Engineer: The target is a RelE/StbE-family mRNA interferase toxin from Paracoccaceae, and the site is mostly helical. Greasy residues such as Leu16, Ala17, Leu35 and Ile39 sit among charged ones: Arg5 and Arg13 on one side of the ledger, Asp32, Asp36, Asp40 and Asp43 on the other. How does an antibody bury the grease and still answer the charges?

Target sequence: MPSARPDWTDEARQDLAAIIAYIAADNPAAADAFLDRIIDRTDSLPHHPHAFRKGRLPGTREMVLHPHYILVYAPRADGILILRLLHSARNWP

Starting antibody, heavy then light variable domain: VH: QVQLVQSGAEVKKPGASVKVSCKASGYTSTKPFYNWVRQAPGQGLEWMGWILLYIGLTNYAQKVQGRVTMTADTSTSTAYMDLRSLRSDDTAVYYCARIPRPRRRGEVDEDNVWGQGTTVTVSS VL: DIVMTQTPLSLSVTPGQPASISCKSSQSLLSSNGPSGLYWYLQKPGQPPQLLIYEISNRFSGVPDRFSGSGSGTDFTLKISRVEAEDVGIYYCMQLSLIQSTFGQGTKVEIK

Predicted starting complex, target first:
């Protein structure tokens, strides 16, 4: 399967949009840097789908992106599905 | 060398939709932001929004918010702009473009590419 | 939205003479939510815009050194030290950030 890049749920895209808008309101350079980190880390994820800790939901894993941000994803036979981006990892699911 | 090739001209009636494609070739991307910019006859350039290829994150200009949807097909490196509820003042040349981002000097030569433009004419 | 205002909207220049185009932003590009790119484009008839200057003052590869950009905050200037026939077209300033991008109205430059 050549799909090395993860798929994103609509919820994950919305999470990312909200985080970027929040960061950019105070620090546009930090928002750019955060987006660069997301791109770099998610591009590497298919090569190491099980490298990060098991998530709080069965079948998921959690990758720390930033001290206060966690990416929740599911490794699958057909690739990686990014489920959510969480700030402070509270009250989820 | 990145090239952006857009779909052909379209003639539409008011109330219809148009979907313009923008295919990238010869590219390995670090941050593939695809901007859409339009230009009505005899008028200036108007930014419509961007899509970040591979993630599908979008950001739309307020003037077109609610009427535009930008999507991408990562398997073909193609970005799409769908504009709905067309009006005569949507008549324009529509460009897709990669525009260098601030503080990304090492990307300027690769991240400065414009498509050839797609003429969309909306008339009754 | 940040409004970019160009002056003049039209210039008629004798060949070999200088030209200057002003671009003013409605908000500081340095202080409004951090740094935004300030760019200058030339659009020749029937062509897509061509990048001349990025990030206020940096010439894009292949752009002649007669083009220079300057400014900060809300006031920006494109200068052409000696206008040549191939410089004819419409010049746009543009600001770019993750939140939005906006163009000035354009300045048409013609040869007398």
């Amino acid at each position: 399967m050549p799909s090395a890049r993860p798929d994103w749920t609509d919820e994950a895209r919305q999470d990312l949009a909200a985080i970027i808008a929040y960061i950019a309101a105070d620090n546009p350079a930090a928002a750019d840097a955060f987006l660069d980190r997301i791109i770099d880390r998610t591009d590497s994820l298919p090569h190491h789908p099980h490298a990060f800790r098991k998530g709080r939901l069965p079948g998921t894993r959690e990758m720390v992106l930033h001290p206060h941000y966690i990416l929740v994803y599911a490794p699958r036979a057909d690739g990686i599905l990014i489920l959510r981006l969480l700030h402070s990892a509270r009250n989820w699911p | 060398q990145v090239q952006l090739v857009q779909s052909g001209a379209e003639v539409k009636k008011p109330g219809a939709s148009v979907k313009v494609s923008c295919k990238a070739s010869g590219y390995t991307s670090t941050k593939p932001f695809y901007n859409w910019v339009r230009q009505a006859p005899g008028q200036g350039l108007e930014w419509m929004g961007w899509i970040l290829l591979y993630i599908g994150l979008t950001n739309y200009a307020q003037k077109v918010q609610g009427r535009v949807t930008m999507t991408a097909d990562t398997s073909t490196s193609t970005a799409y702009m769908d504009l709905r509820s067309l009006r005569s003042d949507d008549t324009a040349v529509y460009y897709c473009a990669r525009i260098p981002r601030p503080r990304r000097r090492g990307e300027v030569d690769e991240d400065n590419v414009w498509g050839q433009g797609t003429t969309v004419t909306v008339s009754s | 939205d940040i409004v970019m205002t160009q002056t003049p909207l039209s210039l008629s220049v004798t060949p070999g003479q200088p030209a200057s185009i002003s671009c003013k932003s409605s908000q500081s590009l340095l202080s409004s939510n951090g740094p935004s790119g300030l760019y200058w484009y030339l659009q020749k008839p029937g062509q897509p815009p061509q990048l001349l200057i990025y990030e206020i003052s940096n010439r894009f590869s292949g752009v002649p050194d007669r083009f220079s950009g300057s400014g900060s905050g809300t006031d920006f200037t494109l200068k052409i030290s000696r206008v040549e026939a191939e410089d004819v077209g419409i010049y746009y300033c543009m600001q770019l950030s993750l939140i939005q991008s906006t163009f000035g109205q354009g300045t048409k430059v013609e040869i007398k």

Analyst: We take it swap by swap, always against the template, the best design so far. Numbering runs sequentially along each chain, with H: and L: marking the antibody. The structures are modelled, and each swap's effect is inferred from how a structure prediction model scores the interface. Nothing is measured, so real binding remains unknown.

Engineer: Trial 1 combines H:p.Phe33Ile, H:p.Ile55Ala and H:p.Leu57Lys. In the template, H:Phe33 packs against target Leu35, H:Ile55 against Trp8 and Leu16 with a backbone hydrogen bond to Arg13, and H:Leu57 against Leu16 and Ala17. Affinity-enhancing, reducing or neutral?

Analyst: Predicted affinity-reducing, by a wide margin. The model no longer places the antibody confidently, so no new contacts can be read. A likely factor is lysine's charge arriving where leucine met greasy residues, but the three swaps aren't separated. The template stands.

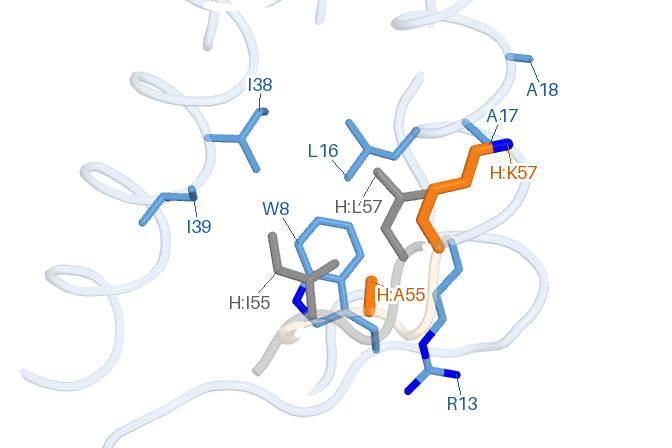
H:p.Ile55Ala and H:p.Leu57Lys near target Trp8, Arg13, Leu16 and Ala17, with the variant laid onto the earlier pose; old side chains gray, new ones orange, target residues blue. Only one of the repeated predictions is pictured each time, with dashes for its possible hydrogen bonds; some don't hold up in repeat predictions, and the text doesn't count them.

Engineer: Trial 2 brings H:p.Tyr54Gln, H:p.Ile55Trp and L:p.Gly34His. H:Tyr54 packs on target Arg5, H:Ile55 is as before, and L:Gly34 has no steady contact. Does this make the association less stable?

Analyst: Yes, it is predicted to be less stable. H:Gln54 still meets Arg5, and H:Trp55 keeps Trp8 and the backbone bond to Arg13, adding Arg5 and Ile39 but losing Leu16. L:His34 only grazes Ala25 and Pro28. Tryptophan may be too large for isoleucine's place. The template is unchanged.

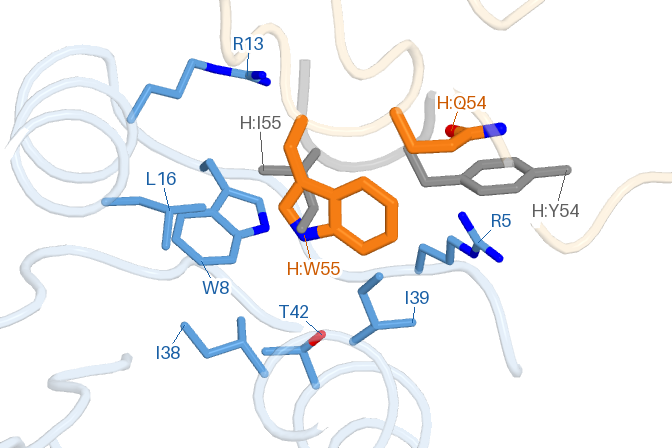
H:p.Ile55Trp and H:p.Tyr54Gln beside target Arg5, Trp8, Arg13, Leu16 and Ile39.

Engineer: Trial 3 is H:p.Thr30Val, H:p.Lys31Asp and L:p.Asn33Gln. H:Thr30 brushes target Ile39; H:Lys31 packs on Asp36 and Ile39 and forms a salt bridge with Asp36; L:Asn33 touches nothing steadily. Would this variant outcompete the template?

Analyst: Plausibly not; the two are predicted to be evenly matched. H:Val30 and H:Asp31 lie lightly near Arg5, Ile39 and Asp43, and L:Gln33 grazes Ala29. The lysine salt bridge goes, as does L:Ile99's packing on Ala24, while the backbone of H:Thr28 gains a hydrogen bond to Arg5. That gain may offset some of the loss. The template stays.

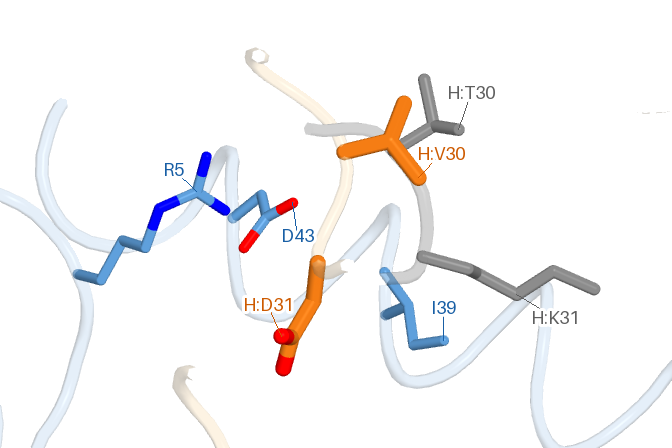
H:p.Lys31Asp and H:p.Thr30Val near target Arg5, Ile39 and Asp43, with the old antibody laid onto the new pose.

Engineer: Trial 4 pairs H:p.Tyr54Gln again with H:p.Leu57Phe and L:p.Gly34Ile. H:Tyr54 meets target Arg5, H:Leu57 meets Leu16 and Ala17, and L:Gly34 is idle. Does the variant hold on as well as before?

Analyst: No, it is predicted to hold on less well. H:Gln54 keeps Arg5, H:Phe57 adds Ile20 and Leu35 to leucine's partners, and L:Ile34 packs on Ala29. Yet the whole pose shifts, perhaps because phenylalanine is bulkier. More contacts don't mean a better design, and the template remains.

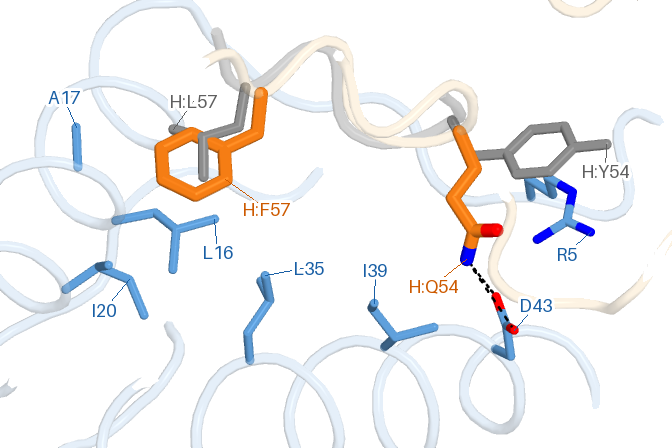
H:p.Leu57Phe and H:p.Tyr54Gln near target Arg5, Leu16, Ala17, Ile20 and Leu35.

Engineer: Trial 5 has H:p.Phe33Asp, H:p.Tyr54Trp and H:p.Arg104Lys. H:Phe33 packs on target Leu35, H:Tyr54 on Arg5, and H:Arg104 forms a salt bridge with Asp36. Is binding strength sacrificed?

Analyst: Yes, heavily, by prediction. H:Asp33 and H:Lys104 have no steady partner, while H:Trp54 packs on Arg5 and Ile39. The pose shifts, and H:Leu57 trades Leu16 for Leu35. A charged aspartate is a poor replacement for phenylalanine beside Leu35, though the other swaps may contribute. The template is kept.

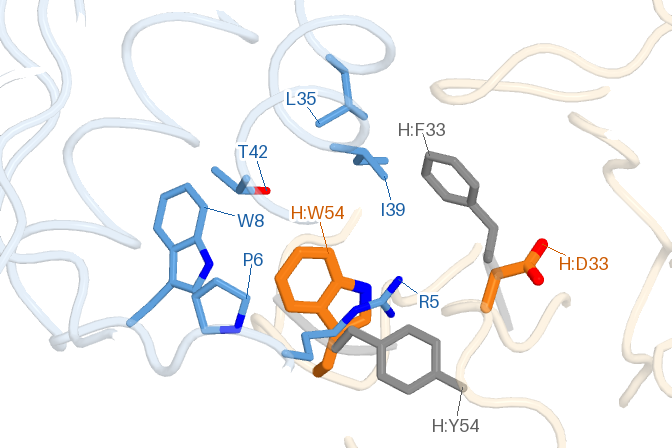
H:p.Tyr54Trp and H:p.Phe33Asp near target Arg5, Trp8, Leu35 and Ile39.

Engineer: Trial 6 takes H:p.Tyr54Ser, L:p.Ser31Trp and L:p.Ile99Val. H:Tyr54 packs on target Arg5, L:Ser31 touches nothing steadily, and L:Ile99 packs on Ala24. Stronger or weaker than the template?

Analyst: Stronger, by prediction. H:Ser54 merely grazes Arg5 and Ile39, L:Trp31 packs on Pro28, and L:Val99 moves to Ala21. H:Ile55 loses Leu16. The broad aromatic ring against proline is a plausible source of the gain, but the swaps came together. All three carry forward into the new template.

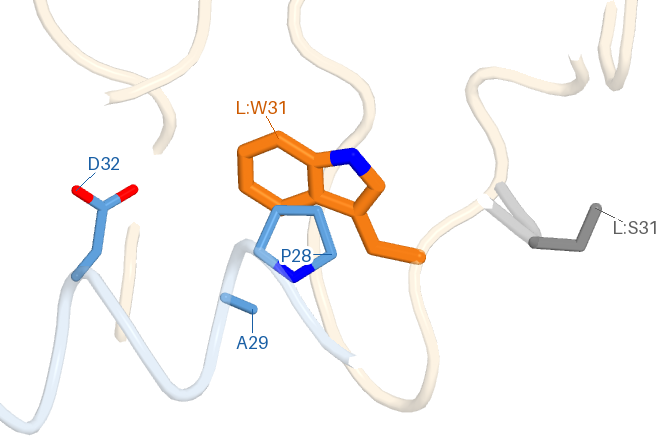
L:p.Ser31Trp near target Pro28, Ala29 and Asp32, with the old antibody laid onto the new pose.

Engineer: Trial 7 is H:p.Thr30Asn, H:p.Lys31Tyr and L:p.Trp31Ser. In this template the backbone of H:Thr30 hydrogen-bonds to target Arg5, H:Lys31 packs on Ile39 with a salt bridge to Asp40, and L:Trp31 packs on Pro28. How would you categorise it?

Analyst: Affinity-reducing, by prediction. H:Asn30 packs on Arg5 and Asp43 and hydrogen-bonds to Asp43; H:Tyr31 packs on Ile39 and Asp43 and hydrogen-bonds to Thr42. L:Ser31 contacts nothing steadily, and the pose shifts. Losing tryptophan's aromatic surface may outweigh the new polar contacts. The template holds.

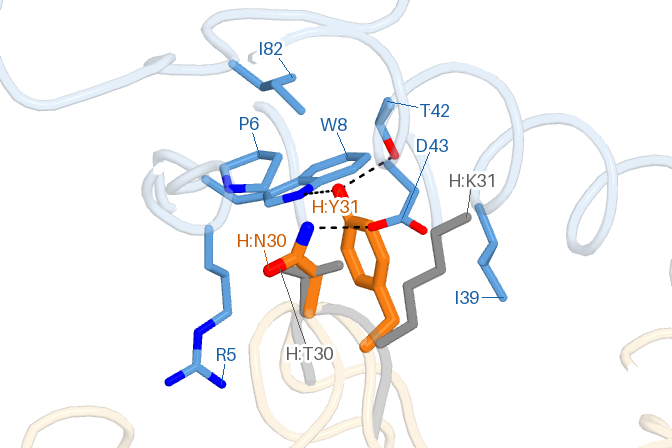
H:p.Lys31Tyr and H:p.Thr30Asn near target Arg5, Ile39, Thr42 and Asp43, with the old antibody laid onto the new pose.

Engineer: Trial 8 has H:p.Leu57Ile, L:p.Trp31Lys and L:p.Ser32Glu. H:Leu57 packs on target Leu16 and Ala17, L:Trp31 on Pro28, and L:Ser32 has no steady contact. Is the association less stable?

Analyst: Yes, much less, by prediction. H:Ile57 keeps Leu16 but exchanges Ala17 for Arg13. L:Lys31 only grazes Asp32, L:Glu32 finds no partner, and L:Leu98 loses Ile20. Lysine has the right charge for Asp32 but lacks tryptophan's aromatic surface, which may be part of the loss. The template is unchanged.

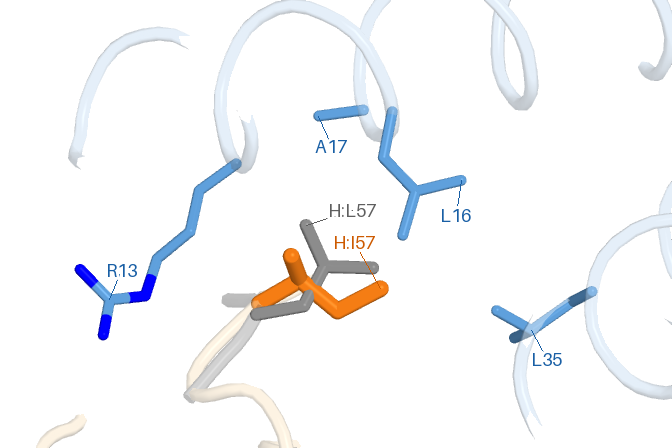
H:p.Leu57Ile near target Arg13, Leu16, Ala17 and Leu35.

Engineer: Trial 9 offers H:p.Ser54Arg, H:p.Arg104Leu and L:p.Ser32Asn. H:Ser54 grazes target Arg5 and Ile39, H:Arg104 now just brushes Ala33, and L:Ser32 is idle. Does it outcompete the template?

Analyst: Plausibly not; they are predicted to be level. H:Arg54 forms a salt bridge with Asp43 but crowds Arg5, a like charge. H:Leu104 packs on Ala33, and L:Asn32 packs on Asn27 while its side chain hydrogen-bonds to the backbone of Asp26. Attraction and repulsion at H:54 may roughly cancel. The template stays.

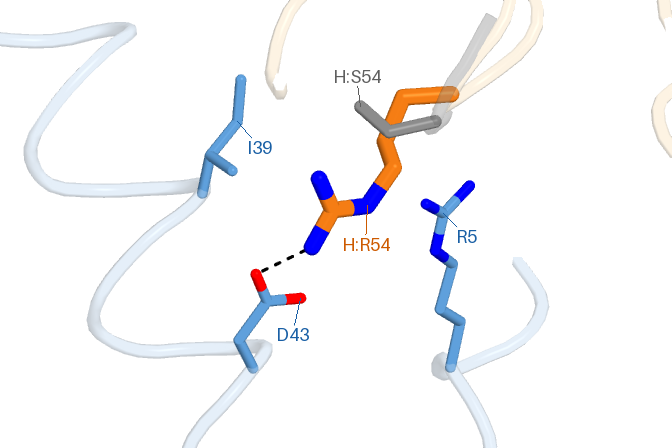
H:p.Ser54Arg near target Arg5, Ile39 and Asp43.

Engineer: Trial 10 is H:p.Arg101Met, H:p.Arg104Ile and L:p.Leu98Ile. H:Arg101 lies lightly by target Asp32, H:Arg104 by Ala33, and L:Leu98 packs on Ile20, Ala31, Asp32 and Leu35. Does the variant still hold on?

Analyst: Less well, by prediction. H:Met101 loses its contact, H:Ile104 packs on Ala29 and Ala33, and L:Ile98 drops Ile20. Elsewhere H:Ile55 regains Leu16 and H:Arg105 forms a salt bridge with Asp40. Removing a positive charge near Asp32 may hurt, though nothing isolates it. The template remains.

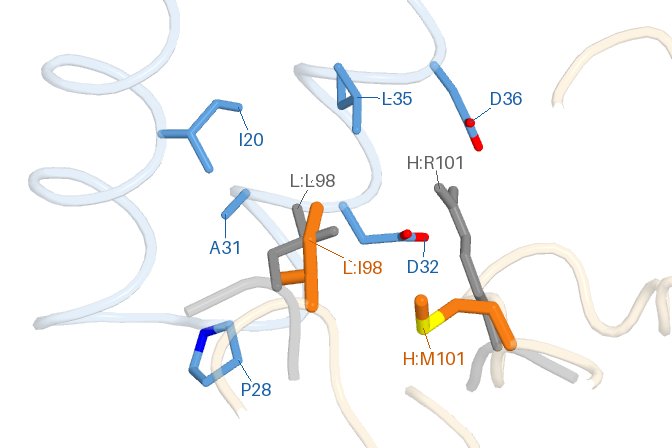
L:p.Leu98Ile and H:p.Arg101Met near target Ile20, Ala31, Asp32 and Leu35.

Engineer: Trial 11 joins H:p.Lys31Tyr, H:p.Ile55Glu and L:p.Trp31Phe. H:Lys31 pairs with target Asp40 and packs on Ile39; H:Ile55 packs on Trp8 and Ile39, its backbone bonded to Arg13; L:Trp31 covers Pro28. Is strength sacrificed?

Analyst: Yes, a large predicted loss. No trustworthy placement emerges, so the new contacts are unknown. Putting a charged glutamate where isoleucine met Trp8 and Ile39 is a likely contributor. The template is kept.

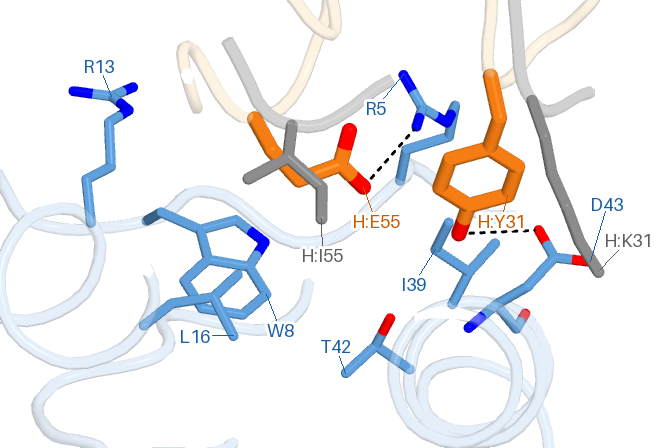
H:p.Ile55Glu and H:p.Lys31Tyr near target Trp8, Arg13, Ile39 and Asp43.

Engineer: Trial 12 tries H:p.Lys31Glu, H:p.Phe33Tyr and H:p.Leu57Val. H:Lys31 has the Asp40 salt bridge and Ile39, H:Phe33 packs on target Leu35, and H:Leu57 on Leu16 and Ala17. Stronger or weaker?

Analyst: Far weaker, by prediction. Yet H:Tyr33 and H:Val57 keep the old partners, H:Ile55 regains Leu16, and H:Glu31 packs on Ile39 and forms a salt bridge with Arg5, though it sits near like-charged Asp43. These contacts don't explain so large a drop. The template holds.

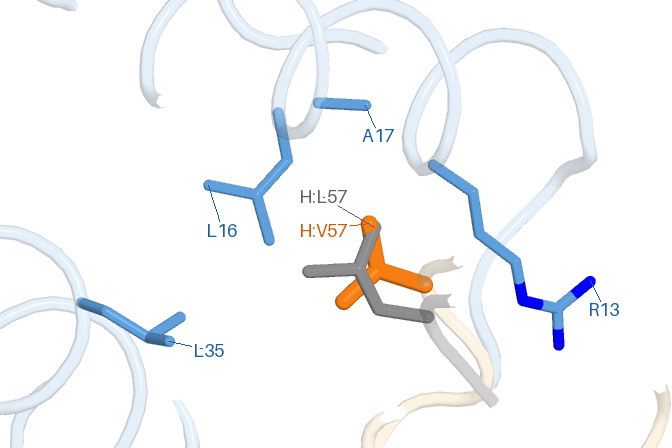
H:p.Leu57Val near target Arg13, Leu16, Ala17 and Leu35.

Engineer: Trial 13 is H:p.Leu52Phe, H:p.Arg101Lys and L:p.Ser32Gln. H:Leu52 packs on target Leu35 and Ile39, H:Arg101 grazes Asp32, and L:Ser32 is idle. Which category?

Analyst: Strongly affinity-reducing, by prediction. H:Phe52 keeps Ile39 but loses Leu35, H:Lys101 has no steady contact, and L:Gln32 brushes Asn27. Phenylalanine's extra bulk may fit poorly between those two greasy residues. The template is unchanged.

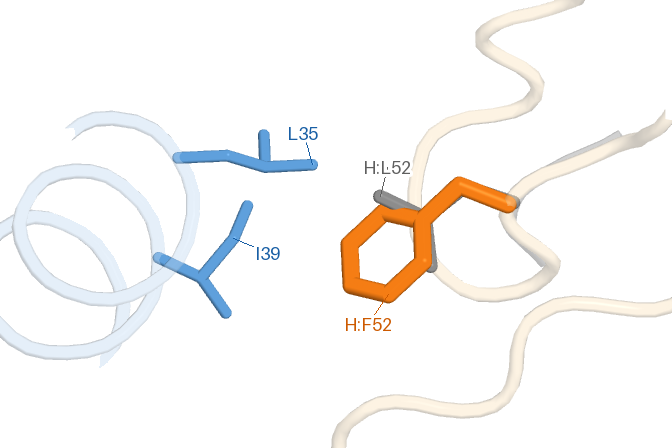
H:p.Leu52Phe near target Leu35 and Ile39.

Engineer: Trial 14 makes H:p.Thr30Ile, H:p.Ile55Phe and H:p.Arg101Ile. The backbone of H:Thr30 bonds to target Arg5, H:Ile55 packs on Trp8 and Ile39 with its backbone bond to Arg13, and H:Arg101 lies near Asp32. Less stable?

Analyst: Yes, far less, by prediction. Again the model can't settle on a placement, so there are no contacts to interpret. Phenylalanine's size at H:55 is one possible cause, alongside the lost charge at H:101. The template stays.

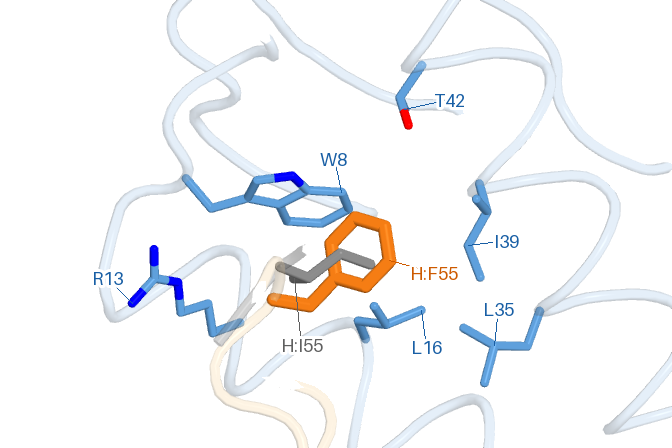
H:p.Ile55Phe near target Trp8, Arg13, Leu16 and Ile39.

Engineer: Trial 15 uses H:p.Thr30Glu, L:p.Trp31Met and L:p.Ser32Gln. H:Thr30 bonds to target Arg5 through its backbone, L:Trp31 packs on Pro28, and L:Ser32 contacts nothing steadily. Would it outcompete the template?

Analyst: No, plausibly it would lose. H:Glu30 retains the backbone bond, L:Met31 packs on Pro28 and also Ala29, and L:Gln32 grazes Asn27. The listed contacts look no poorer, so they don't account for the predicted decline. The template remains.

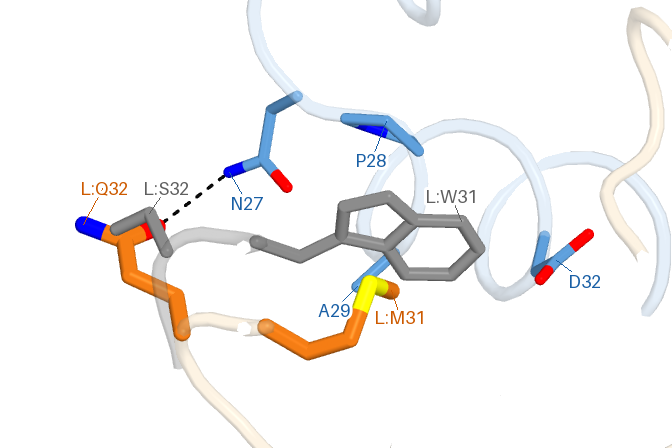
L:p.Trp31Met and L:p.Ser32Gln near target Asn27, Pro28, Ala29 and Asp32.

Engineer: Trial 16 combines H:p.Thr30Asn, H:p.Pro32Val and H:p.Arg104Lys. H:Thr30 has its backbone bond to target Arg5, H:Pro32 touches nothing steadily, and H:Arg104 only brushes Ala33. Does it hold on as well?

Analyst: Even better, by prediction. H:Asn30 packs on Ile39 and hydrogen-bonds to Asp43, while H:Val32 and H:Lys104 lack steady contacts. A polar asparagine suits Asp43, but trial 7 had that bond and lost, so it can't be given sole credit. All three swaps join the template.

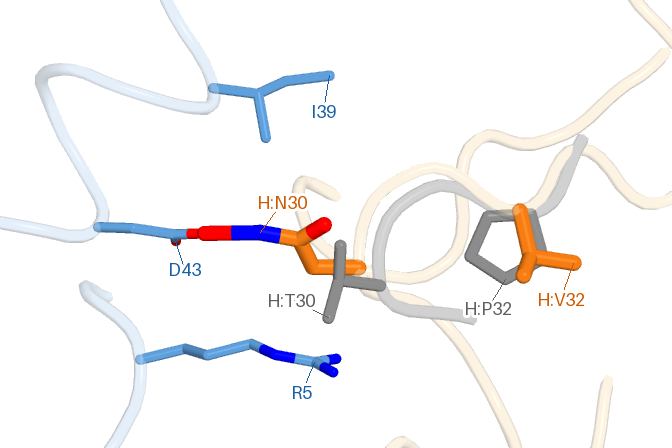
H:p.Thr30Asn and H:p.Pro32Val near target Arg5, Ile39 and Asp43.

Engineer: Trial 17 has H:p.Leu53Pro, L:p.Pro35Ile and L:p.Leu96Val. None of the old residues steadily touches the target. Is strength sacrificed?

Analyst: No, strength is predicted to improve. The new residues don't touch the target either. Elsewhere, H:Arg101's side chain gains a hydrogen bond to the backbone of Asp32, while L:Leu98 loses Ala31. Any benefit from the swaps must be indirect, and the contacts don't show how. All three carry forward.

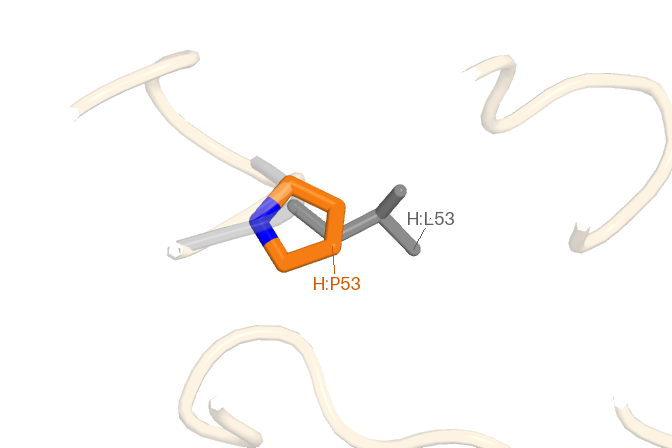
H:p.Leu53Pro, with no target residue close enough to be drawn.

Engineer: Where does that leave the design, and what does this target want?

Analyst: The trial 17 variant is the overall best, predicted to be far better than the start. It combines the nine swaps from trials 6, 16 and 17.

Final antibody, heavy then light variable domain: VH: QVQLVQSGAEVKKPGASVKVSCKASGYTSNKVFYNWVRQAPGQGLEWMGWILPSIGLTNYAQKVQGRVTMTADTSTSTAYMDLRSLRSDDTAVYYCARIPRPRKRGEVDEDNVWGQGTTVTVSS VL: DIVMTQTPLSLSVTPGQPASISCKSSQSLLWSNGISGLYWYLQKPGQPPQLLIYEISNRFSGVPDRFSGSGSGTDFTLKISRVEAEDVGIYYCMQVSLVQSTFGQGTKVEIK

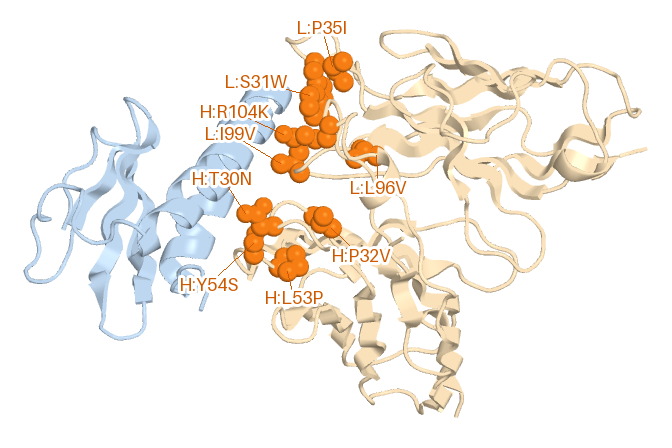
The whole final complex, target pale blue and antibody pale orange, with side chains that differ from the start as orange spheres.

Analyst: The predictions favor a greasy heavy-chain core: H:Phe33 on target Leu35, H:Leu52 on Leu35 and Ile39, H:Ile55 on Trp8 and Leu16, and H:Leu57 on Leu16 and Ala17. Every replacement tried there sat in a losing trial, including greasy ones, so size and shape seem to matter as well as polarity. Avoid charge there above all.

Around that core, the acidic residues favor positive charge. In the final model H:Arg101 and H:Arg103 pair with Asp32 and Asp36, and H:Lys31 with Asp40. All replacements of H:Arg101 came in losing trials, even lysine. H:31 is less clear, since aspartate there came out level in trial 3. H:Asn30 reaches Asp43, but its value depends on its companions. H:54 and H:104 look more tolerant: small serine entered the template at one, lysine at the other.

On the light chain, favor tryptophan at L:31, over Pro28, Ala29 and Asp32; serine, lysine, phenylalanine and methionine all appeared in losing trials after it arrived. Keep L:Leu98 against Asp32 and Leu35, since isoleucine came with a loss. Because swaps always arrived in threes, these are leanings, not isolated effects. Nor should contacts simply be counted: some losers gained them, and trial 17 improved without any new residue touching the target.